# Editing a nanobody against a BadM/Rrf2 family regulator

The target is a BadM/Rrf2 family transcriptional regulator from Actinomycetes: MRIGEGVEWGLHCCLTLAWLGEEPVSTAKFATLFELPPAYLKKRLQALVRAGILTSTPGAKGGFLLARPPERITLMDVVTALEGPDEAFRCTEIRQRGVEPSPEFARPCGVAAAMRKAELAWRRELAAQSVADLVAAAPPGAAARMRQRYARL

The starting binder is a nanobody: QVQLVESGGGVVQPGRSLRLSCAASGFTEYINRMGWYRQAPGKQRELVARINVVTGRTNYADSVKGRFTISRDNSKNTMYLQMNSLKPEDTAVYYCAARAFGDDYGSADYWGQGTQVTVSS

Predicted structure:
């Protein structure tokens, strides 16, 4: 099971938007702020818009905003938007790929059941945490420092 | 993918200058950092200079500060290393490197083949 850097940057985008409040943030400004390629970020930001996590405002003063309050955006919402809804673990039942599958392999394998249980625990934990929880957990002064960095763009 | 091709290496006398070039091709819009590394015989590869493609910020190894300048021409996807006041200690194979982001789980490093720089007295 693996969470890509795109999810981490998606969460940082959401956190930044929560700190900046009503200020729309463009792809170009996110790219400069995080030192990331604009093309890489644009793909991730558009996926968050499609998932209803962000809204996009057109025009020269446009950009992205949170589509709903930070307390209504879970970490799991962001993972699903950027990695897809599919299970991280997929059992293809390799014991049944032989020439003549054995009857004892007709049942779901215990390895797959154990891995699904672990994945559900992981998903529950991410669903229990919100962007608002990230705001609350941030070091003192983090929002102010981000606002200052943003103002210099 | 990203491909990197270095040029401009050679043999020079101490105190002279060289300019290295690195031409990038492929998915160059996904590059966020480029740099020059060098490796002398029997030594580990070390950073010489790095440029953030998005911000333009540069970093230099202490041993080359004030003598080397990294720059980039965005229109040609080409990075340069201007090497002035060359010393015998600068003798090494110089490698162009880039960090680029893909669709997978983040960034990867890409390397050129290297170009020899020899500073001989």
């Amino acid at each position: 099971m693996r969470i890509g850097e795109g999810v981490e940057w998606g969460l940082h985008c959401c956190l930044t938007l929560a700190w900046l409040g009503e200020e729309p943030v463009s792809t170009a400004k996110f790219a400069t702020l995080f030192e990331l390629p604009p093309a890489y970020l644009k793909k991730r930001l558009q996926a968050l818009v499609r998932a209803g996590i962000l809204t996009s405002t057109p025009g020269a003063k446009g950009g992205f905003l949170l589509a709903r309050p930070p307390e209504r955006i879970t970490l799991m919402d962001v993972v699903t938007a950027l990695e897809g809804p599919d299970e991280a673990f997929r059992c293809t039942e390799i014991r049944q790929r032989g020439v003549e599958p054995s009857p004892e392999f007709a049942r779901p394998c215990g390895v797959a059941a154990a891995m699904r249980k672990a994945e559900l625990a992981w998903r529950r934990e991410l669903a229990a945490q919100s962007v608002a929880d990230l705001v609350a957990a941030a070091p003192p002064g983090a929002a102010a420092r981000m606002r200052q960095r943003y103002a210099r763009l | 993918q990203v491909q990197l091709v270095e040029s401009g290496g050679g043999v020079v006398q101490p105190g002279r200058s060289l300019r290295l070039s690195c031409a990038a091709s492929g998915f160059t819009e996904y590059i966020n950092r480029m740099g020059w590394y060098r490796q002398a015989p029997g030594k580990q590869r070390e950073l010489v200079a790095r440029i953030n493609v998005v911000t333009g910020r540069t970093n230099y190894a202490d041993s080359v500060k004030g003598r080397f300048t990294i720059s980039r021409d965005n229109s040609k996807n080409t990075m340069y290393l201007q090497m002035n006041s060359l010393k015998p200690e600068d003798t090494a194979v110089y490698y162009c490197a880039a960090r680029a982001f893909g669709d997978d789980y983040g960034s990867a490093d890409y390397w050129g083949q290297g170009t020899q720089v020899t500073v001989s007295s």

The target site comprises helix residues E5, G6, W9, A31, T32, P38, A39, Y40 and R44, and loop residues G4, E35, L36 and P37. Numbering runs sequentially along each chain, without an antibody scheme.

Nothing here is measured: structures are modelled, and each outcome reflects how the model rates a variant's interface. Each candidate is made from, and compared with, the best design so far, called the parent sequence.

Candidate 1. The starting binder has no reliable placement on the target, so its contacts are unknown. What happens with N to P at position 32 in CDR1, plus Y to W at position 105 and S to N at position 107 in CDR3? Result: The combination is predicted to be damaging and is dropped. Placement remains uncertain, leaving no contacts to explain why.

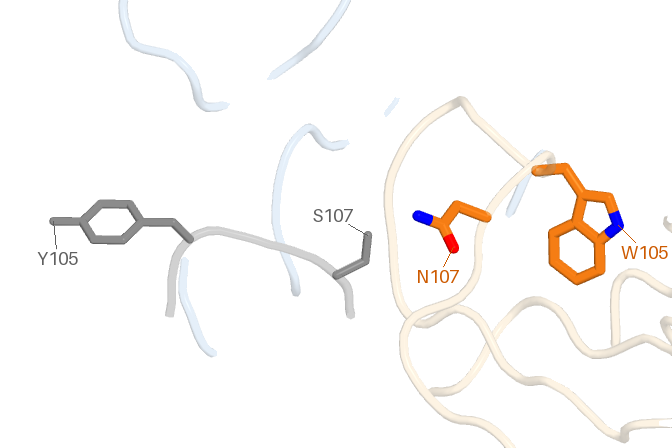
Edits at 105 and 107, with the parent overlaid on the candidate's pose; old side chains are gray, new ones orange and target residues blue, though none is near enough to appear here. Dashes in these pictures mark polar contacts in a single prediction; a bond that most other predictions lack is treated as absent in the text.

Candidate 2. What about N to Y at position 32, R to Y at position 57 and F to M at position 101, one edit in each CDR? Result: These are also predicted to be damaging, with no dependable pose to interpret.

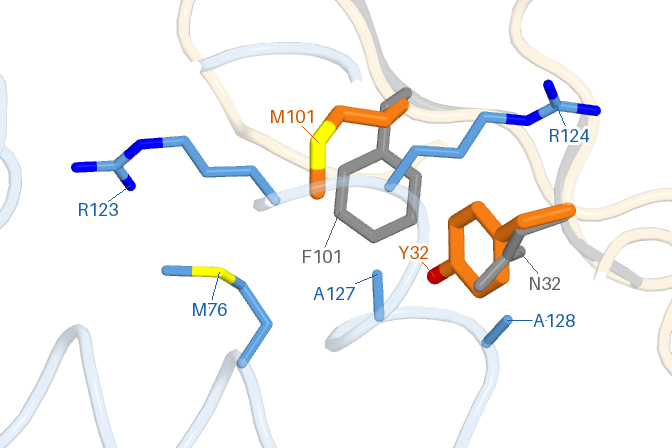
Edits at 32 and 101 near target M76, R123 and R124, with the parent overlaid on the candidate's pose.

Candidate 3. How does the binder fare without two aromatic rings, through Y to G at position 30 in CDR1 and F to V at position 101? Result: Removing them is predicted to be damaging, and the binder's location stays unresolved.

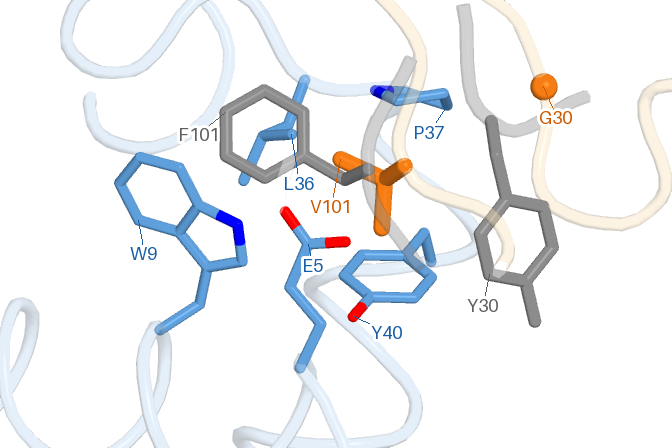
Edits at 30 and 101 near target W9, L36 and Y40, with the parent overlaid on the candidate's pose.

Candidate 4. What if only CDR3 changes, with R to G at position 99, F to L at position 101 and Y to P at position 105? Result: Again the predicted effect is damaging, and the uncertain structure offers no reason.

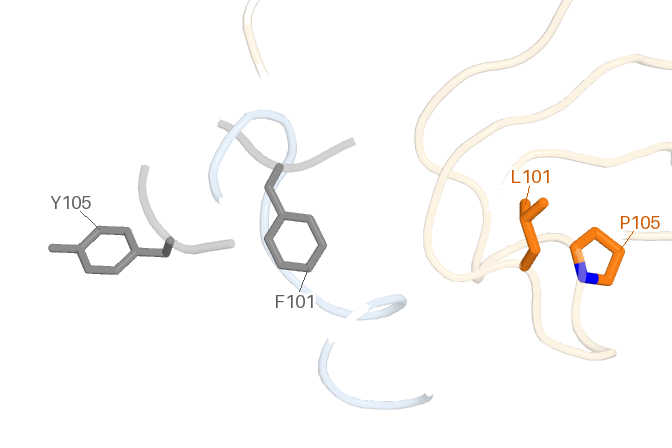
Edits at 101 and 105, with the parent overlaid on the candidate's pose and no target residue in range.

Candidate 5. What follows from Y to G at position 30, F to I at position 101 and S to Y at position 107? Result: Still lacking a settled pose, this set is predicted to be damaging. The starting binder remains the parent sequence.

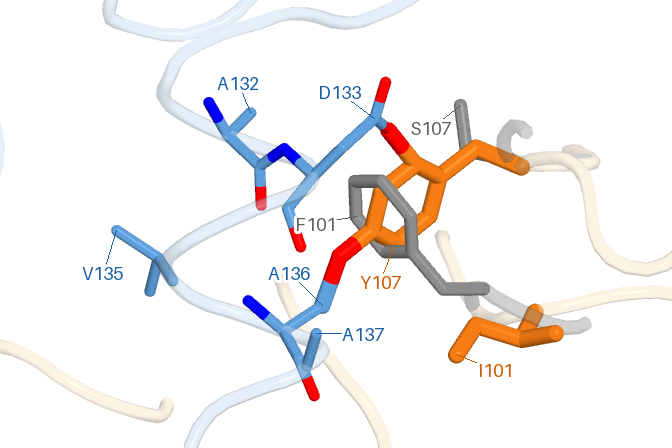
Edits at 101 and 107 near target A132, D133 and V135, with the parent overlaid on the candidate's pose.

Candidate 6. What does a lone CDR3 edit do, G to N at position 106? Result: It is predicted to be strongly advantageous and enters the parent sequence. The binder now has a well-defined pose, with N106 hydrogen bonding to the backbone of target E5. Glycine has no side chain for such a bond and is very flexible, so asparagine may both anchor and steady the loop.

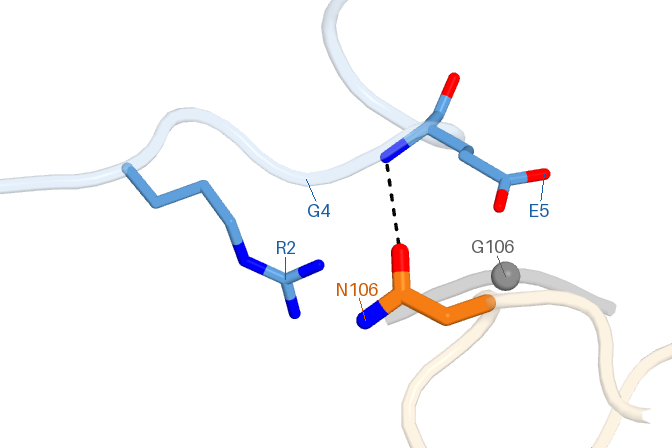
G to N at position 106, beside target R2, G4 and E5.

Candidate 7. Binder Y105 rests against target Y40, K43 and R44, hydrogen bonding to R44 and, through its backbone, to Y40. Binder S107 bonds to target E5 through both backbone and side chain. What comes of Y to F at position 105 and S to P at position 107? Result: The pair is predicted to be severely damaging, and the pose becomes unreliable. Both hydroxyls disappear, and proline also lacks a backbone NH, so lost hydrogen bonds are a plausible cause, though neither edit is isolated.

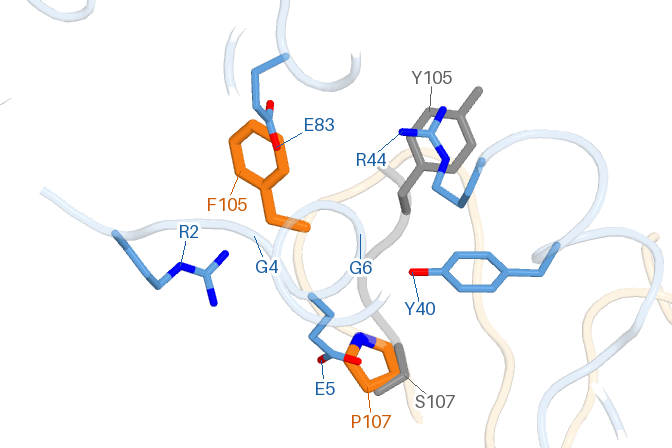
Edits at 105 and 107, overlaid on the parent's pose near target E5, Y40 and R44.

Candidate 8. Binder Y30 lies against target A39 and Y40 and hydrogen bonds to K43, while binder N32 touches target L36 and P37. How do Y to W at position 30 and N to H at position 32 compare? Result: They are predicted to be tolerated, with essentially no change, so the parent sequence stays. W30 meets target Y40 and K43 without the hydrogen bond, and H32 retains the old contacts. Similar packing may explain the tie.

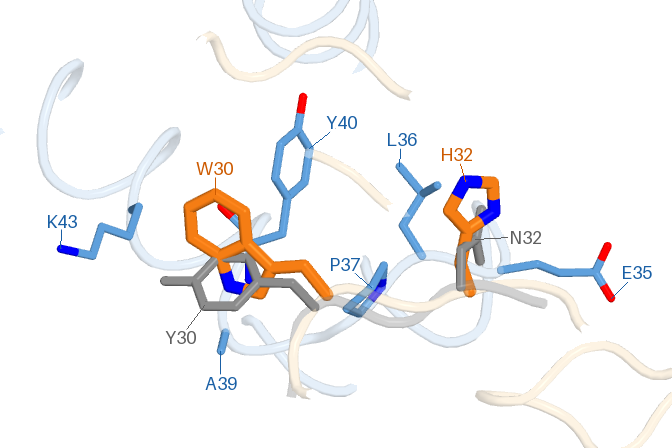
Edits at 30 and 32, beside target L36, P37, Y40 and K43.

Candidate 9. In CDR2, binder N52 touches target E35 and bonds to its backbone, while binder Y105 spans target Y40, K43 and R44. What do you expect from N to Q at position 52 and Y to N at position 105? Result: Together they are predicted to be advantageous, and both carry forward. Q52 touches E35 without the bond, and N105 keeps the bonds to Y40 and R44 but packs only against R44. Binder V54 also loses contact with target E35 and L36. These losses do not explain the gain.

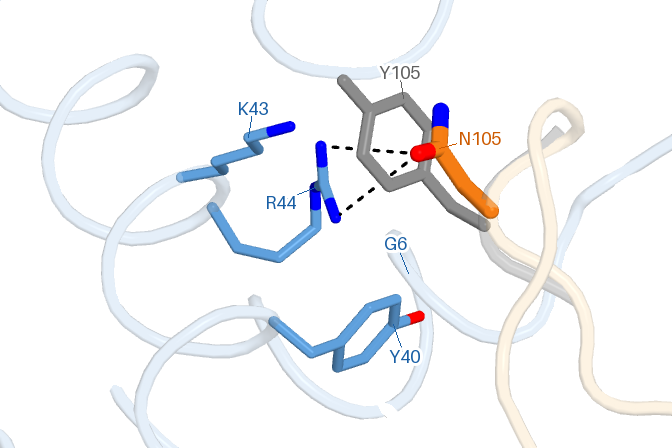
Y to N at position 105, beside target G6, Y40, K43 and R44.

Candidate 10. Binder N32 and F101 both touch target L36 and P37, F101 also meets Y40, and binder N105 bonds to Y40 and R44. Where do N to S at position 32, F to Y at position 101 and N to G at position 105 lead? Result: Predicted to be advantageous, all three join the parent sequence. S32 touches only P37. Y101 preserves the ring's packing and adds a hydrogen bond to target W9. G105 gives up R44, keeps the Y40 bond and gains a backbone-to-backbone bond with target G6. The added hydroxyl and a closer backbone approach may both contribute.

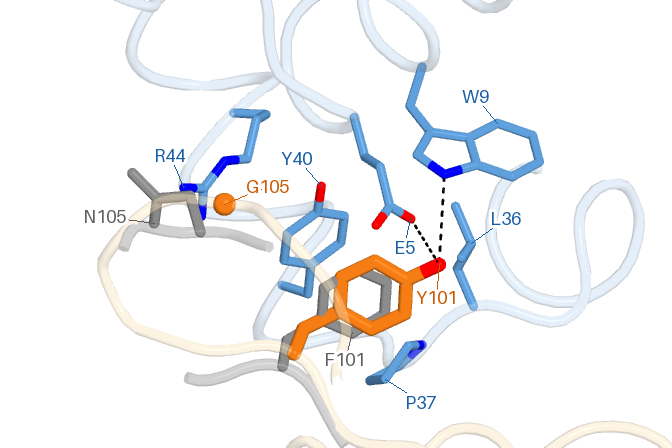
Edits at 101 and 105, beside target W9, L36, P37 and Y40.

Candidate 11. Binder S32 touches target P37, binder V54 touches A31, and binder G105 bonds to G6 and Y40. What about S to N at position 32, V to D at position 54 and G to N at position 105? Result: The predicted effect is severely damaging, with no trustworthy placement. Both asparagines appeared in the previous parent sequence, so suspicion falls on D54, which replaces nonpolar packing with a negative charge near target E35.

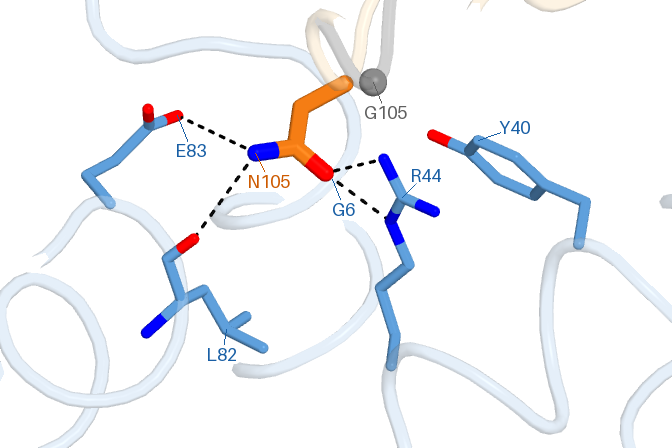
G to N at position 105, beside target G6, Y40 and R44.

Candidate 12. Binder D103 only grazes target R44, while binder G105 bonds to G6 and Y40. How do D to T at position 103 and G to L at position 105 fare? Result: They are predicted to be highly damaging, and the pose loses definition. Leucine may hinder the close backbone approach, but tyrosine fitted here earlier, so bulk alone is an incomplete explanation and the edit at 103 may matter.

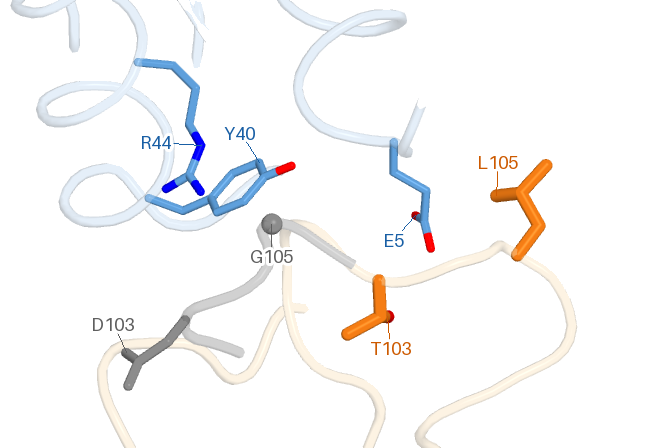
Edits at 103 and 105, overlaid on the parent's pose near target E5, Y40 and R44.

Candidate 13. Binder Q52 touches target E35, its neighbour V53 has no consistent contact, and binder Y101 engages target W9, L36, P37 and Y40. What happens with Q to N at position 52, V to I at position 53 and Y to L at position 101? Result: This trio is predicted to be severely damaging, leaving placement uncertain. N52 was compatible with an earlier pose, so losing the tyrosine's ring and hydroxyl seems the likelier cause.

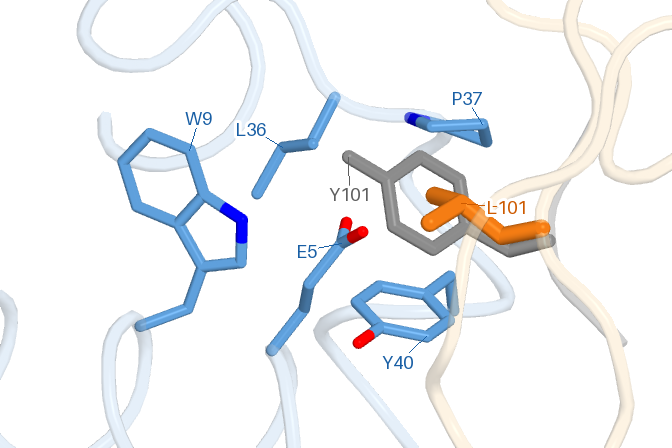
Y to L at position 101, beside target W9, L36, P37 and Y40.

Candidate 14. Binder Q52 and Y101 have those same contacts, and binder N106 bonds to target E5. What if we combine Q to S at position 52, Y to L at position 101 and N to S at position 106? Result: A strongly damaging effect is predicted, without a reliable pose. Leucine cannot bond to W9 and serine may be too short to reach E5, but their effects cannot be separated.

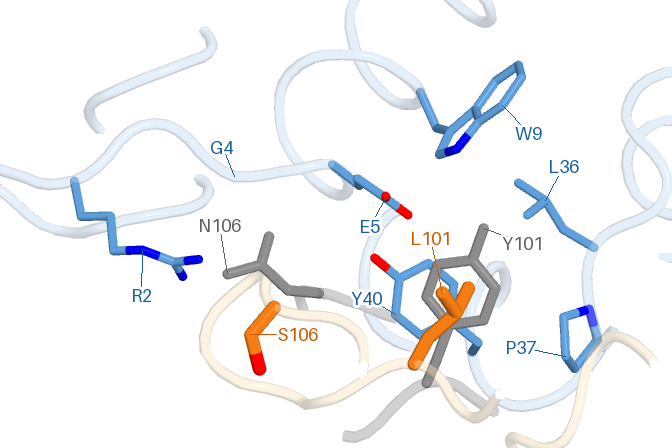
Edits at 101 and 106, beside target E5, W9 and Y40.

Candidate 15. Binder Y101 and N106 hydrogen bond to target W9 and E5, respectively. How does the interface respond to Y to F at position 101 and N to Y at position 106? Result: The edits are predicted to be severely damaging, although a pose persists. F101 still lies against target L36, P37 and Y40, and Y106 touches target G4, but both bonds vanish. Since earlier parent sequences carried F101, position 106 probably accounts for more of the loss.

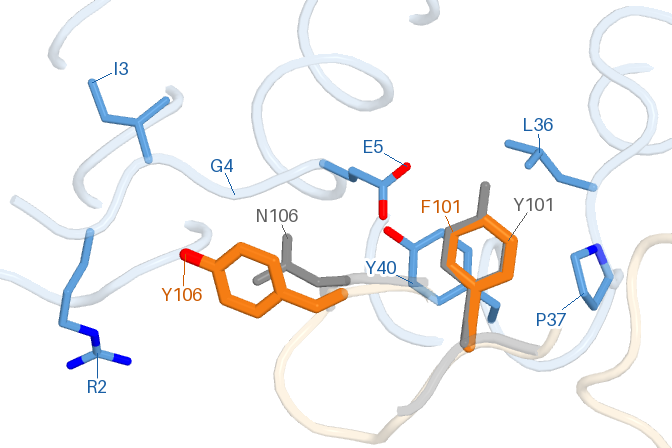
Edits at 101 and 106, beside target G4, E5, L36 and Y40.

Candidate 16. Binder Q52 touches target E35, while binder G105 and N106 bond to target G6, Y40 and E5. What follows from Q to N at position 52, G to Y at position 105 and N to G at position 106? Result: Restoring these starting residues is predicted to be highly damaging, and placement becomes doubtful. Candidate 6 held its pose with N52 and Y105, which points toward the loss of N106.

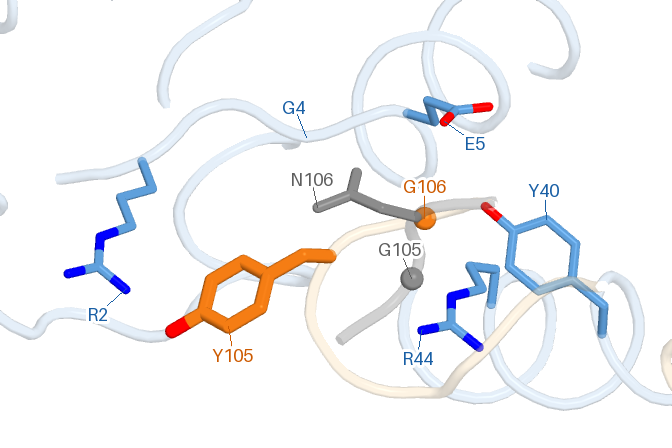
Edits at 105 and 106, overlaid on the parent's pose near target E5, Y40 and R44.

Candidate 17. Binder S32 touches target P37. What does S to K at position 32 do? Result: Lysine is predicted to be tolerated, making no clear difference, and is not kept. Its longer chain reaches target L36 as well as P37, suggesting that extra contact here adds little.

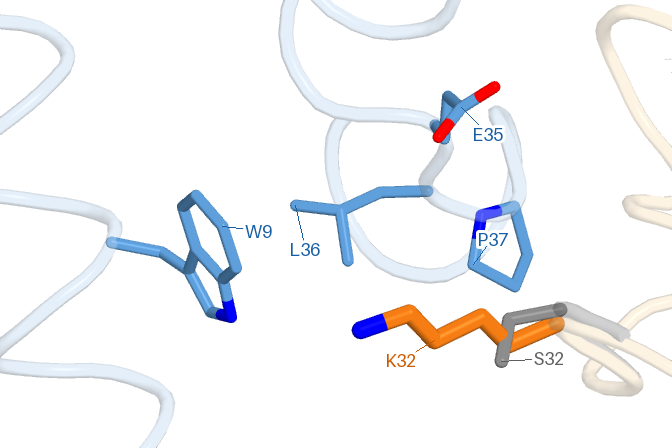
S to K at position 32, beside target W9, E35, L36 and P37.

The best design is candidate 10, predicted to bind far better than the start: QVQLVESGGGVVQPGRSLRLSCAASGFTEYISRMGWYRQAPGKQRELVARIQVVTGRTNYADSVKGRFTISRDNSKNTMYLQMNSLKPEDTAVYYCAARAYGDDGNSADYWGQGTQVTVSS

It differs from the starting binder by carrying S32, Q52, Y101, G105 and N106.

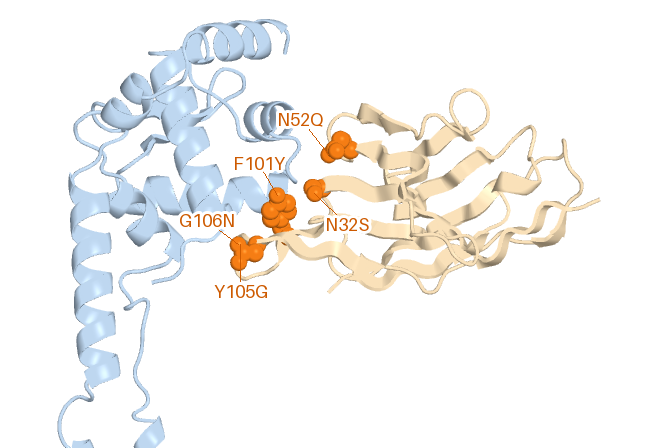
The final complex, with the target pale blue, the binder pale orange and side chains that differ from the start as orange spheres.

What, then, does this target want? The predictions favor a CDR3 that hydrogen bonds to target E5 and G6. Asparagine at binder position 106 has the clearest support, flanked by serine at 107 and glycine at 105, whose backbone does the bonding. At 101 they favor an aromatic ring against target L36, P37 and Y40, with tyrosine also reaching W9.

In CDR2, the favored design surrounds target E35 with packing from Q52, a hydrogen bond from T55 and a salt bridge from R57, while nonpolar V54 meets target A31. CDR1 appears more permissive, accepting tyrosine or tryptophan at 30 and several polar side chains at 32. The predictions argue against replacing binder N106 and, on evidence from combined edits only, against leucine at 101 or 105, proline at 107 and aspartate at 54.